# Tuning a helical minibinder against 5-demethoxyubiquinone hydroxylase

Our starting design is a 63-residue, two-helix minibinder aimed at mitochondrial 5-demethoxyubiquinone hydroxylase from Acariformes. All structures and outcomes here come from computation, not measurement.

Target: MAGYLGRFRHRMYDRIIRVDHAGELGADRIYFGQMLALRSRYPEKAAIIQKMWDQEKVHLNKFEYYAAKHRARKSMLLPIWQAGAFGLGFVPALLGPNAAMAVTEAVEKVIVQHYDSQLRELMADDPVKNEEMIKTISQFRDEEQHHHDCALEHDAKKAPGYQLLSVAVENICKVAVKVAEKI

Starting binder: DDEDKKLLRELLKEFKKVVRAVAKALRKQSGDDASEEAKEALKMMEKFLETIEKQIEKILASQ

Here is the predicted structure of the unmutated complex.
């Protein structure tokens, strides 16, 4: 029984860390792409994005640490995540800062939902044994919710093509999560 | 395996939808005569899609 639960929890951590690492790497590359598009013409919006990006760097570093600590396999698709995420950040931001905020809103919405699902899974397994992971993901989930709310406060809904762009970004993020859970 | 192939094809399909959404938004913003910046953004997005397609095809071929 203890060996089965140990292997089960290890596989759960492997999956959680793989997906969250890929997601935080994606967020890092999205914010980098947005900064490149906006820094020169929109320095006030760039300052807002920089604060969010600084937090994502902390998140990414934490999951790098967890990947090593728990011997989790990183995604085989990191080059795809990096290139796709950079494009997702850079190209819509060429439409202006409102489109950048719409992308951030959609991405953060999916990430918050995903972190909530992981928290439910960790709580259902063992809230005492999983205490550190629960605390970390809960903190990061709340910070991502703040990024989502910040994007809305900074005119995400005024983006050109907001409805289509938002749905498309949400859908690719949901599929990316499913892919990273397995690959 | 067949589930991995299905997931990778689904990922590619969603990337194509994002490219179409950006292209449509750009045309609304610029009208029928897209600016040079808009043309460059579309070209870069198509190049990202080609890169992603090639990487996915390599993964599929290695299975």
């Amino acid at each position: 029984m203890a060996g089965y639960l140990g292997r089960f929890r290890h596989r759960m951590y492997d999956r959680i860390i793989r997906v969250d690492h890929a997601g935080e790497l994606g967020a890092d590359r999205i914010y980098f792409g947005q900064m490149l598009a906006l820094r020169s013409r929109y320095p006030e919006k760039a300052a807002i994005i920089q604060k969010m990006w600084d937090q994502e760097k902390v998140h990414l570093n934490k999951f790098e640490y967890y990947a090593a600590k728990h011997r989790a396999r990183k995604s085989m698709l990191l080059p795809i995540w990096q290139a796709g995420a950079f494009g997702l950040g850079f190209v819509p931001a060429l439409l202006g800062p409102n489109a950048a905020m719409a992308v951030t809103e959609a991405v953060e919405k999916v990430i918050v939902q995903h972190y909530d699902s992981q928290l439910r899974e960790l709580m259902a397994d063992d809230p005492v044994k999983n205490e550190e992971m629960i605390k970390t993901i809960s903190q990061f989930r709340d910070e991502e919710q703040h990024h989502h709310d910040c994007a809305l406060e900074h005119d995400a809904k005024k983006a050109p093509g907001y409805q289509l762009l938002s749905v498309a970004v949400e859908n690719i993020c949901k599929v990316a999560v499913k892919v990273a859970e397995k690959i | 395996d067949d589930e991995d192939k299905k997931l990778l094809r689904e990922l590619l399909k969603e990337f194509k939808k994002v490219v179409r959404a950006v292209a449509k938004a750009l045309r609304k913003q610029s009208g029928d005569d897209a600016s040079e910046e808009a043309k460059e953004a579309l070209k870069m997005m198509e190049k990202f899609l080609e890169t992603i397609e090639k990487q996915i095809e390599k993964i599929l071929a290695s299975q």

The binder lies across a largely helical, hydrophobic surface. Its first helix follows the target from Ile183 back to Pro160, forming salt bridges with target Lys178 and Lys182. Its second helix meets target Leu77, Ile80 and Val91. Each mutant is compared with the parent sequence, meaning the best design so far.

## A21I

Binder Ala21 touches target Leu164. What happens with a larger, branched side chain?

Result: The mutant ranks worse. Ile21 also reaches target Leu165, but the first helix loses its salt bridge to target Lys178 and its contact with Ile183. The added bulk may shift the helix.

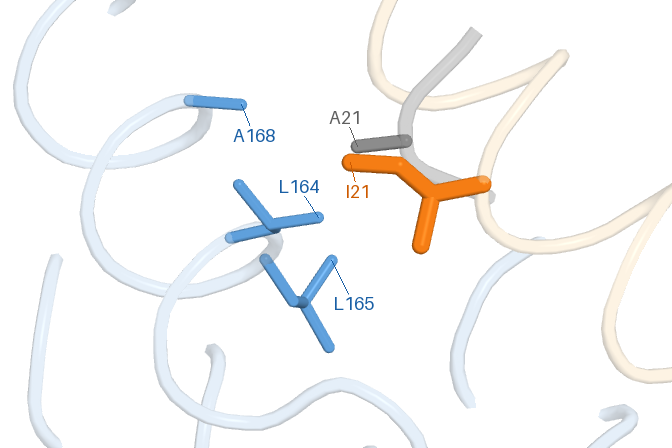
A21I beside target Leu164, Leu165 and Ala168, with the old side chain gray, the new one orange and target residues blue. These views use one predicted model apiece and draw its polar contacts as dashes; some don't hold up in repeat predictions, and the text doesn't count them.

## K43R

Binder Lys43 makes no lasting contact with the target. Does the choice of positive residue matter?

Result: The replacement is predicted to be harmless, and the parent sequence stays. Arg43 likewise remains out of the interface.

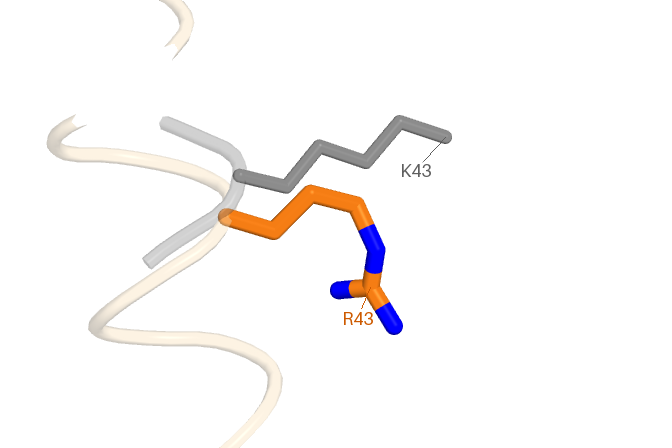
K43R, with no target residue near enough to draw.

## L11F

Binder Leu11 nestles among target Trp81, Val175 and Ala176. How does an aromatic ring fare here?

Result: It is predicted to be very damaging, and the binder cannot be placed reliably. A rigid ring may fit this hollow less well than leucine.

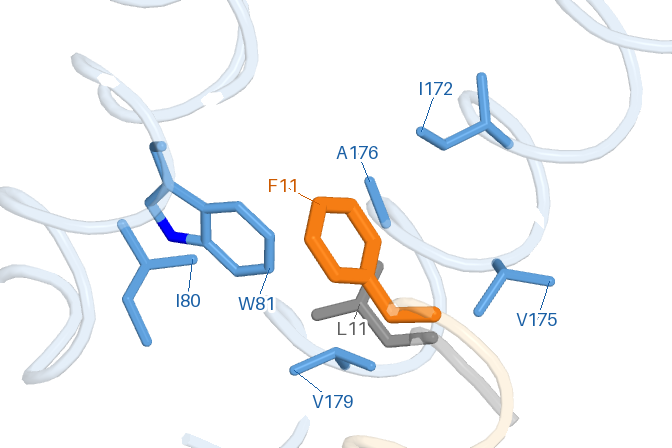
L11F among target Ile80, Trp81, Ile172, Val175, Ala176 and Val179.

## I56G

Binder Ile56 only grazes target Ile80. What if its side chain goes?

Result: The mutant ranks worse, and its position on the target is uncertain. Glycine favors helices poorly, so the cost may lie in the binder's own fold.

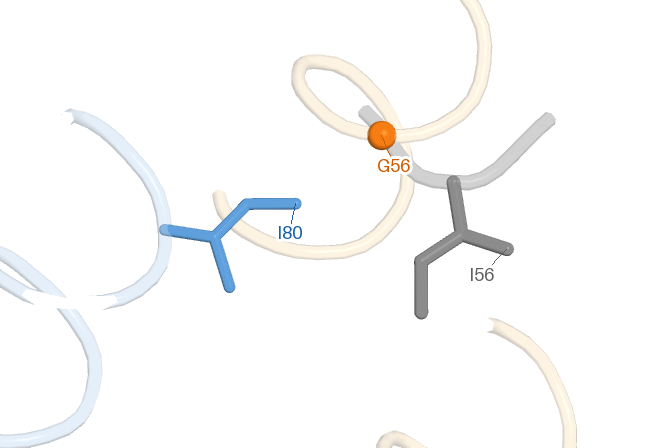
I56G near target Ile80.

## A41K

Binder Ala41 rests against target Val91. What does a long, charged side chain do here?

Result: Predicted binding is much stronger, and A41K enters the parent sequence. Lys41 lies along target Leu94 and hydrogen-bonds to its backbone, while binder Val22 gains contact with target Val91 and Pro92. Lysine probably suits this spot by combining a greasy stem with a hydrogen-bonding tip.

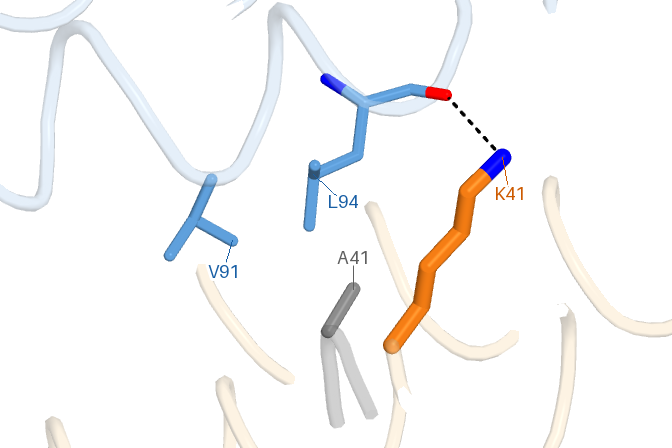
A41K with target Val91 and Leu94.

## Q55L

Binder Gln55 leans on target Ile80. How does a nonpolar residue compare?

Result: Leucine is predicted to be advantageous and is carried forward. It touches both Pro79 and Ile80 of the target, a hydrophobic pair that plausibly prefers hydrocarbon to an amide.

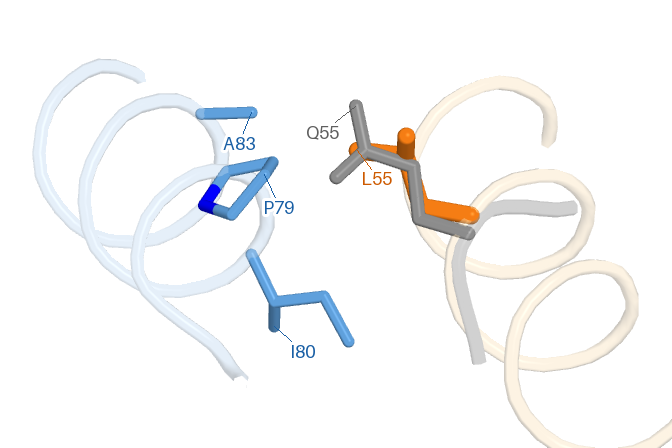
Q55L beside target Pro79, Ile80 and Ala83.

## M44Y

Binder Met44 contacts target Phe90 and Leu94. What changes with tyrosine?

Result: The replacement is predicted to be tolerated, without gain, so methionine stays. Tyr44 keeps the Phe90 contact but gives up Leu94, suggesting some latitude here.

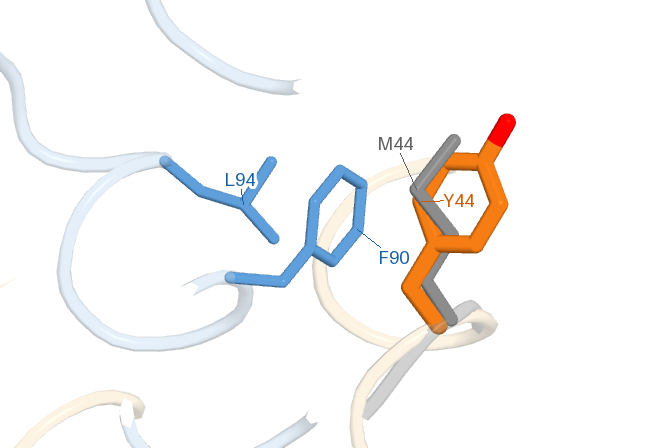
M44Y next to target Phe90 and Leu94.

## L7E

Binder Leu7 sits against target Lys178, Val179 and Lys182. How does an acid fare between those lysines?

Result: Glutamate is expected to hurt badly, and no dependable binding arrangement emerges. Leucine probably works by covering the valine and the lysines' hydrocarbon stems, which an opposite charge does not make up for.

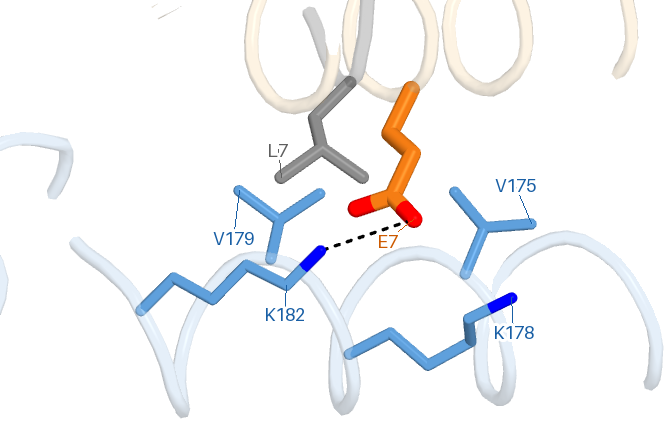
L7E with target Val175, Lys178, Val179 and Lys182.

## A25E

Binder Ala25 meets target Leu95 and Pro160. What does a longer, acidic side chain bring?

Result: Predicted binding is weaker. Glu25 extends to target Gly161, while farther along the helix binder Leu7 loses contact with target Lys178 and Val179. The local contacts do not explain the drop.

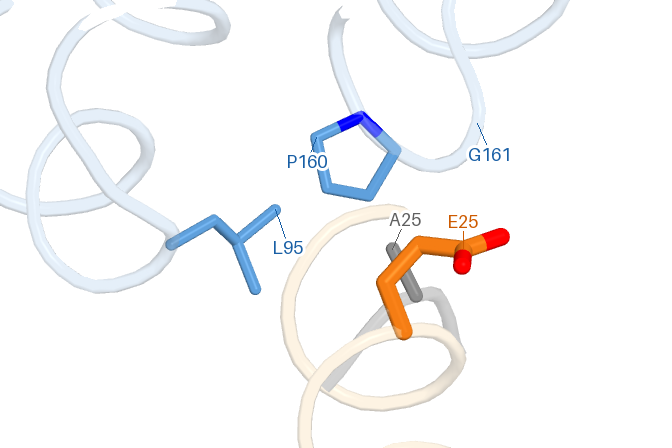
A25E near target Leu95, Pro160 and Gly161.

## F15I

Binder Phe15 spans target Gly84 and Ile172. What follows from a smaller hydrophobic residue?

Result: The mutant ranks far worse. Ile15 still touches Ile172 but no longer reaches Gly84. Glycine leaves a dip in the target's helix, which the ring probably fills better.

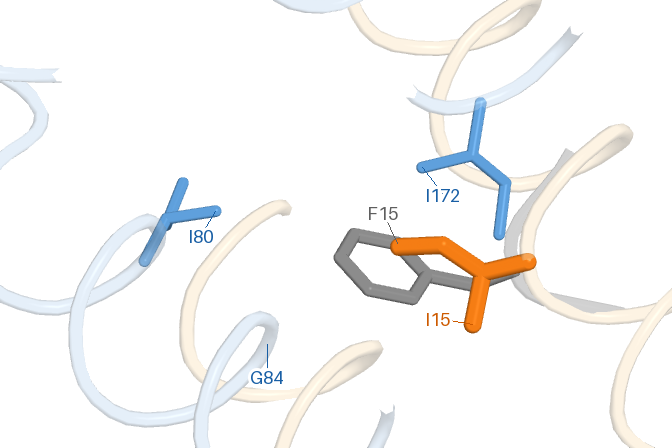
F15I with target Ile80, Gly84 and Ile172.

## K41W

Binder Lys41 touches target Leu94 and hydrogen-bonds to its backbone. How does tryptophan compare?

Result: It is predicted to be very harmful, leaving the binder's placement unresolved. The broad ring probably cannot reproduce lysine's flexible reach and may crowd the site.

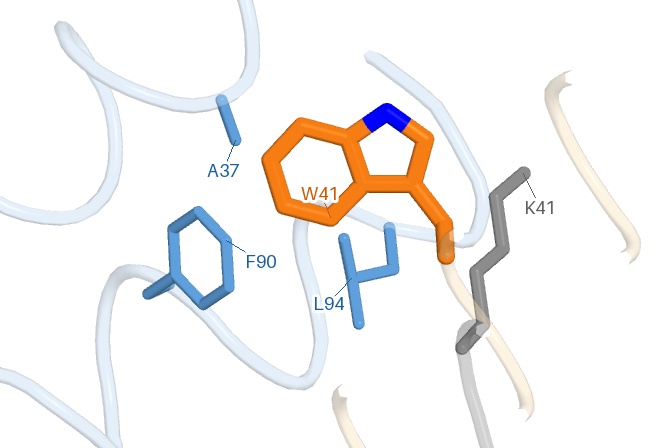
K41W laid onto the earlier design's pose, near target Ala37, Phe90 and Leu94.

## F48Q

Binder Phe48 covers target Gly84, Gly87 and Val91. What happens when this position turns polar?

Result: Predicted binding is much weaker. Gln48 holds no persistent target contact, suggesting that this flat, glycine-rich patch needs a broad hydrophobic cover.

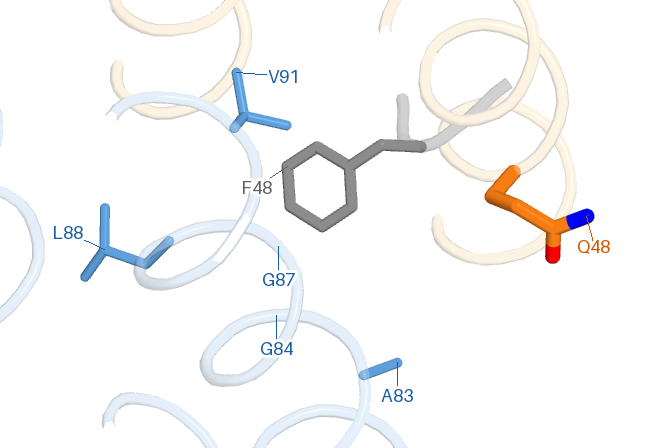
F48Q facing target Ala83, Gly84, Gly87, Leu88 and Val91.

## A25E+F48W+I52V

Binder Ala25 touches target Leu95 and Pro160, Phe48 covers the glycine patch, and Ile52 meets target Ala83. How do these replacements act together?

Result: The combination is predicted to be helpful, and all three join the parent sequence. Trp48 keeps the ring's contacts and adds a hydrogen bond to the backbone of target Ala83. Val52 still touches Ala83, and Glu25 reaches target Gly161.

Since A25E alone ranks worse, the gain plausibly comes from the other two, perhaps with valine making room for tryptophan. Neither is tested separately.

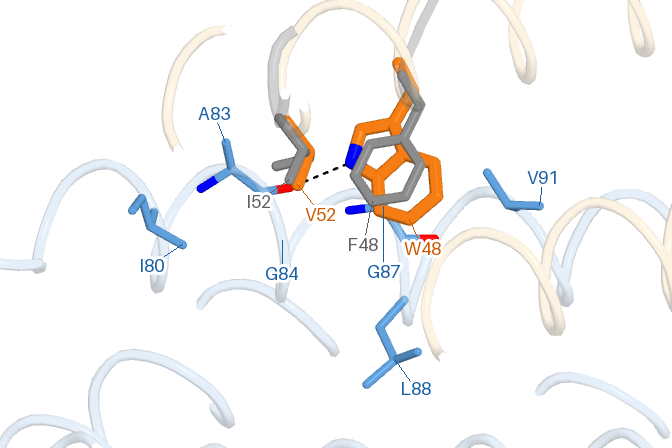
F48W and I52V with target Ile80, Ala83, Gly84, Gly87, Leu88 and Val91.

## L7A+E25L+K41I

Binder Leu7 contacts target Val175, Lys178 and Val179, and Glu25 meets target Leu95, Pro160 and Gly161. Binder Lys41 bonds to target Leu94, close to the like charge of target Arg41. What does changing all three do?

Result: The mutant ranks far worse, with no trustworthy placement. Shrinking Leu7 and losing the lysine's hydrogen bond are both plausible causes, but the effects cannot be separated.

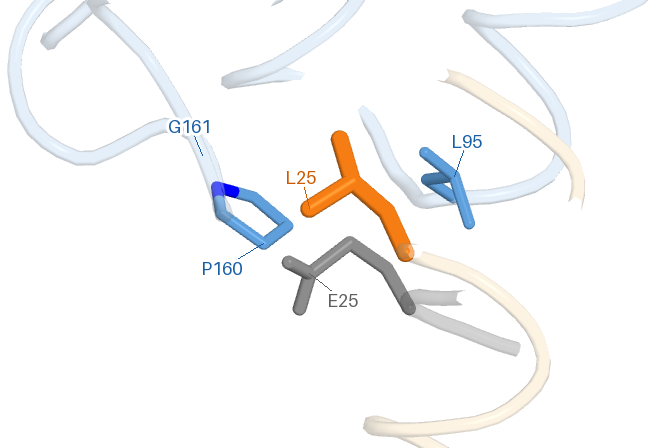
E25L beside target Leu95, Pro160 and Gly161.

## L11F+E25Q+I59M

Binder Leu11 touches target Trp81, Ile172 and Val175, Glu25 lies by the target's Pro160 loop, and Ile59 meets target Leu77. How does this trio of replacements fare?

Result: It is predicted to be highly damaging. Phe11 adds contacts with target Ile80 and Ala176, Gln25 loses Gly161, and Met59 keeps Leu77. Binder Leu7 slips off target Val175 and Lys178. Given its earlier showing alone, L11F is the likeliest cause, though it is not isolated here.

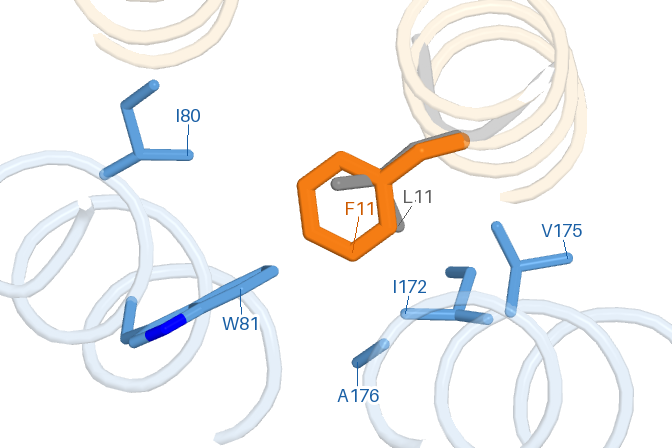
L11F among target Ile80, Trp81, Ile172, Val175 and Ala176.

## E25Q

Binder Glu25 rests against target Leu95, Pro160 and Gly161. Does its charge matter?

Result: The ranking is essentially unchanged, and the parent sequence stays. Gln25 keeps the same contacts, so the charge seems unimportant. This also points to L11F or I59M as the source of the previous loss.

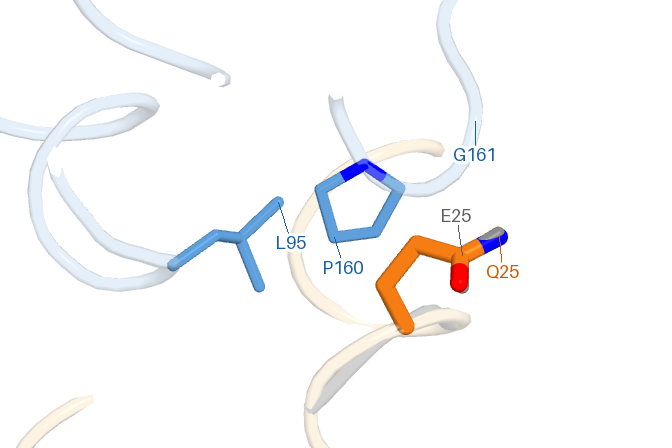
E25Q with target Leu95, Pro160 and Gly161.

## The best design

The best design carries A25E+A41K+F48W+I52V+Q55L. It ranks far better than the start, and its interface is predicted with confidence.

Final binder: DDEDKKLLRELLKEFKKVVRAVAKELRKQSGDDASEEAKEKLKMMEKWLETVEKLIEKILASQ

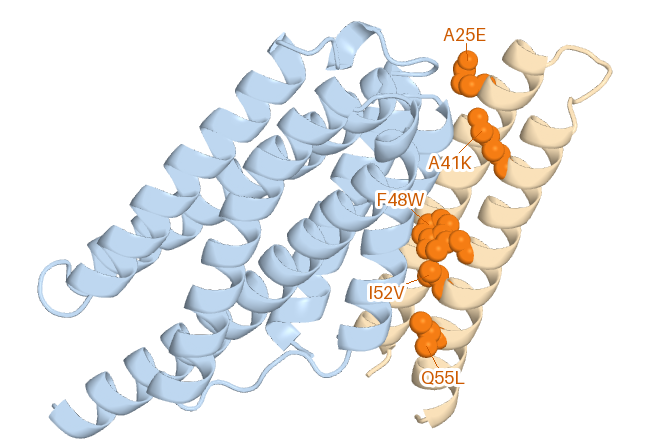
The final complex, with the target pale blue, the binder pale orange and side chains that differ from the start as orange spheres.

## What this target wants from a binder

The predictions favor close-fitting hydrophobic side chains along the first helix: Leu7 against target Val179 and the Lys178 stem, Leu11 beside target Trp81, and Phe15 over target Gly84. Alanine is preferred to isoleucine at binder position 21.

On the second helix, they favor slender Lys41 bonding to the backbone of target Leu94, an aromatic at 48 over the glycine patch, and Leu55 against target Pro79 and Ile80. Trp48 with Val52 is supported only as part of a combination. Binder positions 43 and 44 accept the alternatives tried, and glutamate and glutamine look interchangeable at 25 in the final design.

The predictions argue against an acid at binder position 7, phenylalanine at 11, isoleucine at 15, tryptophan at 41, glutamine at 48 and glycine at 56. A side chain that touches more target residues does not necessarily rank better, so check how the rest of its helix sits too.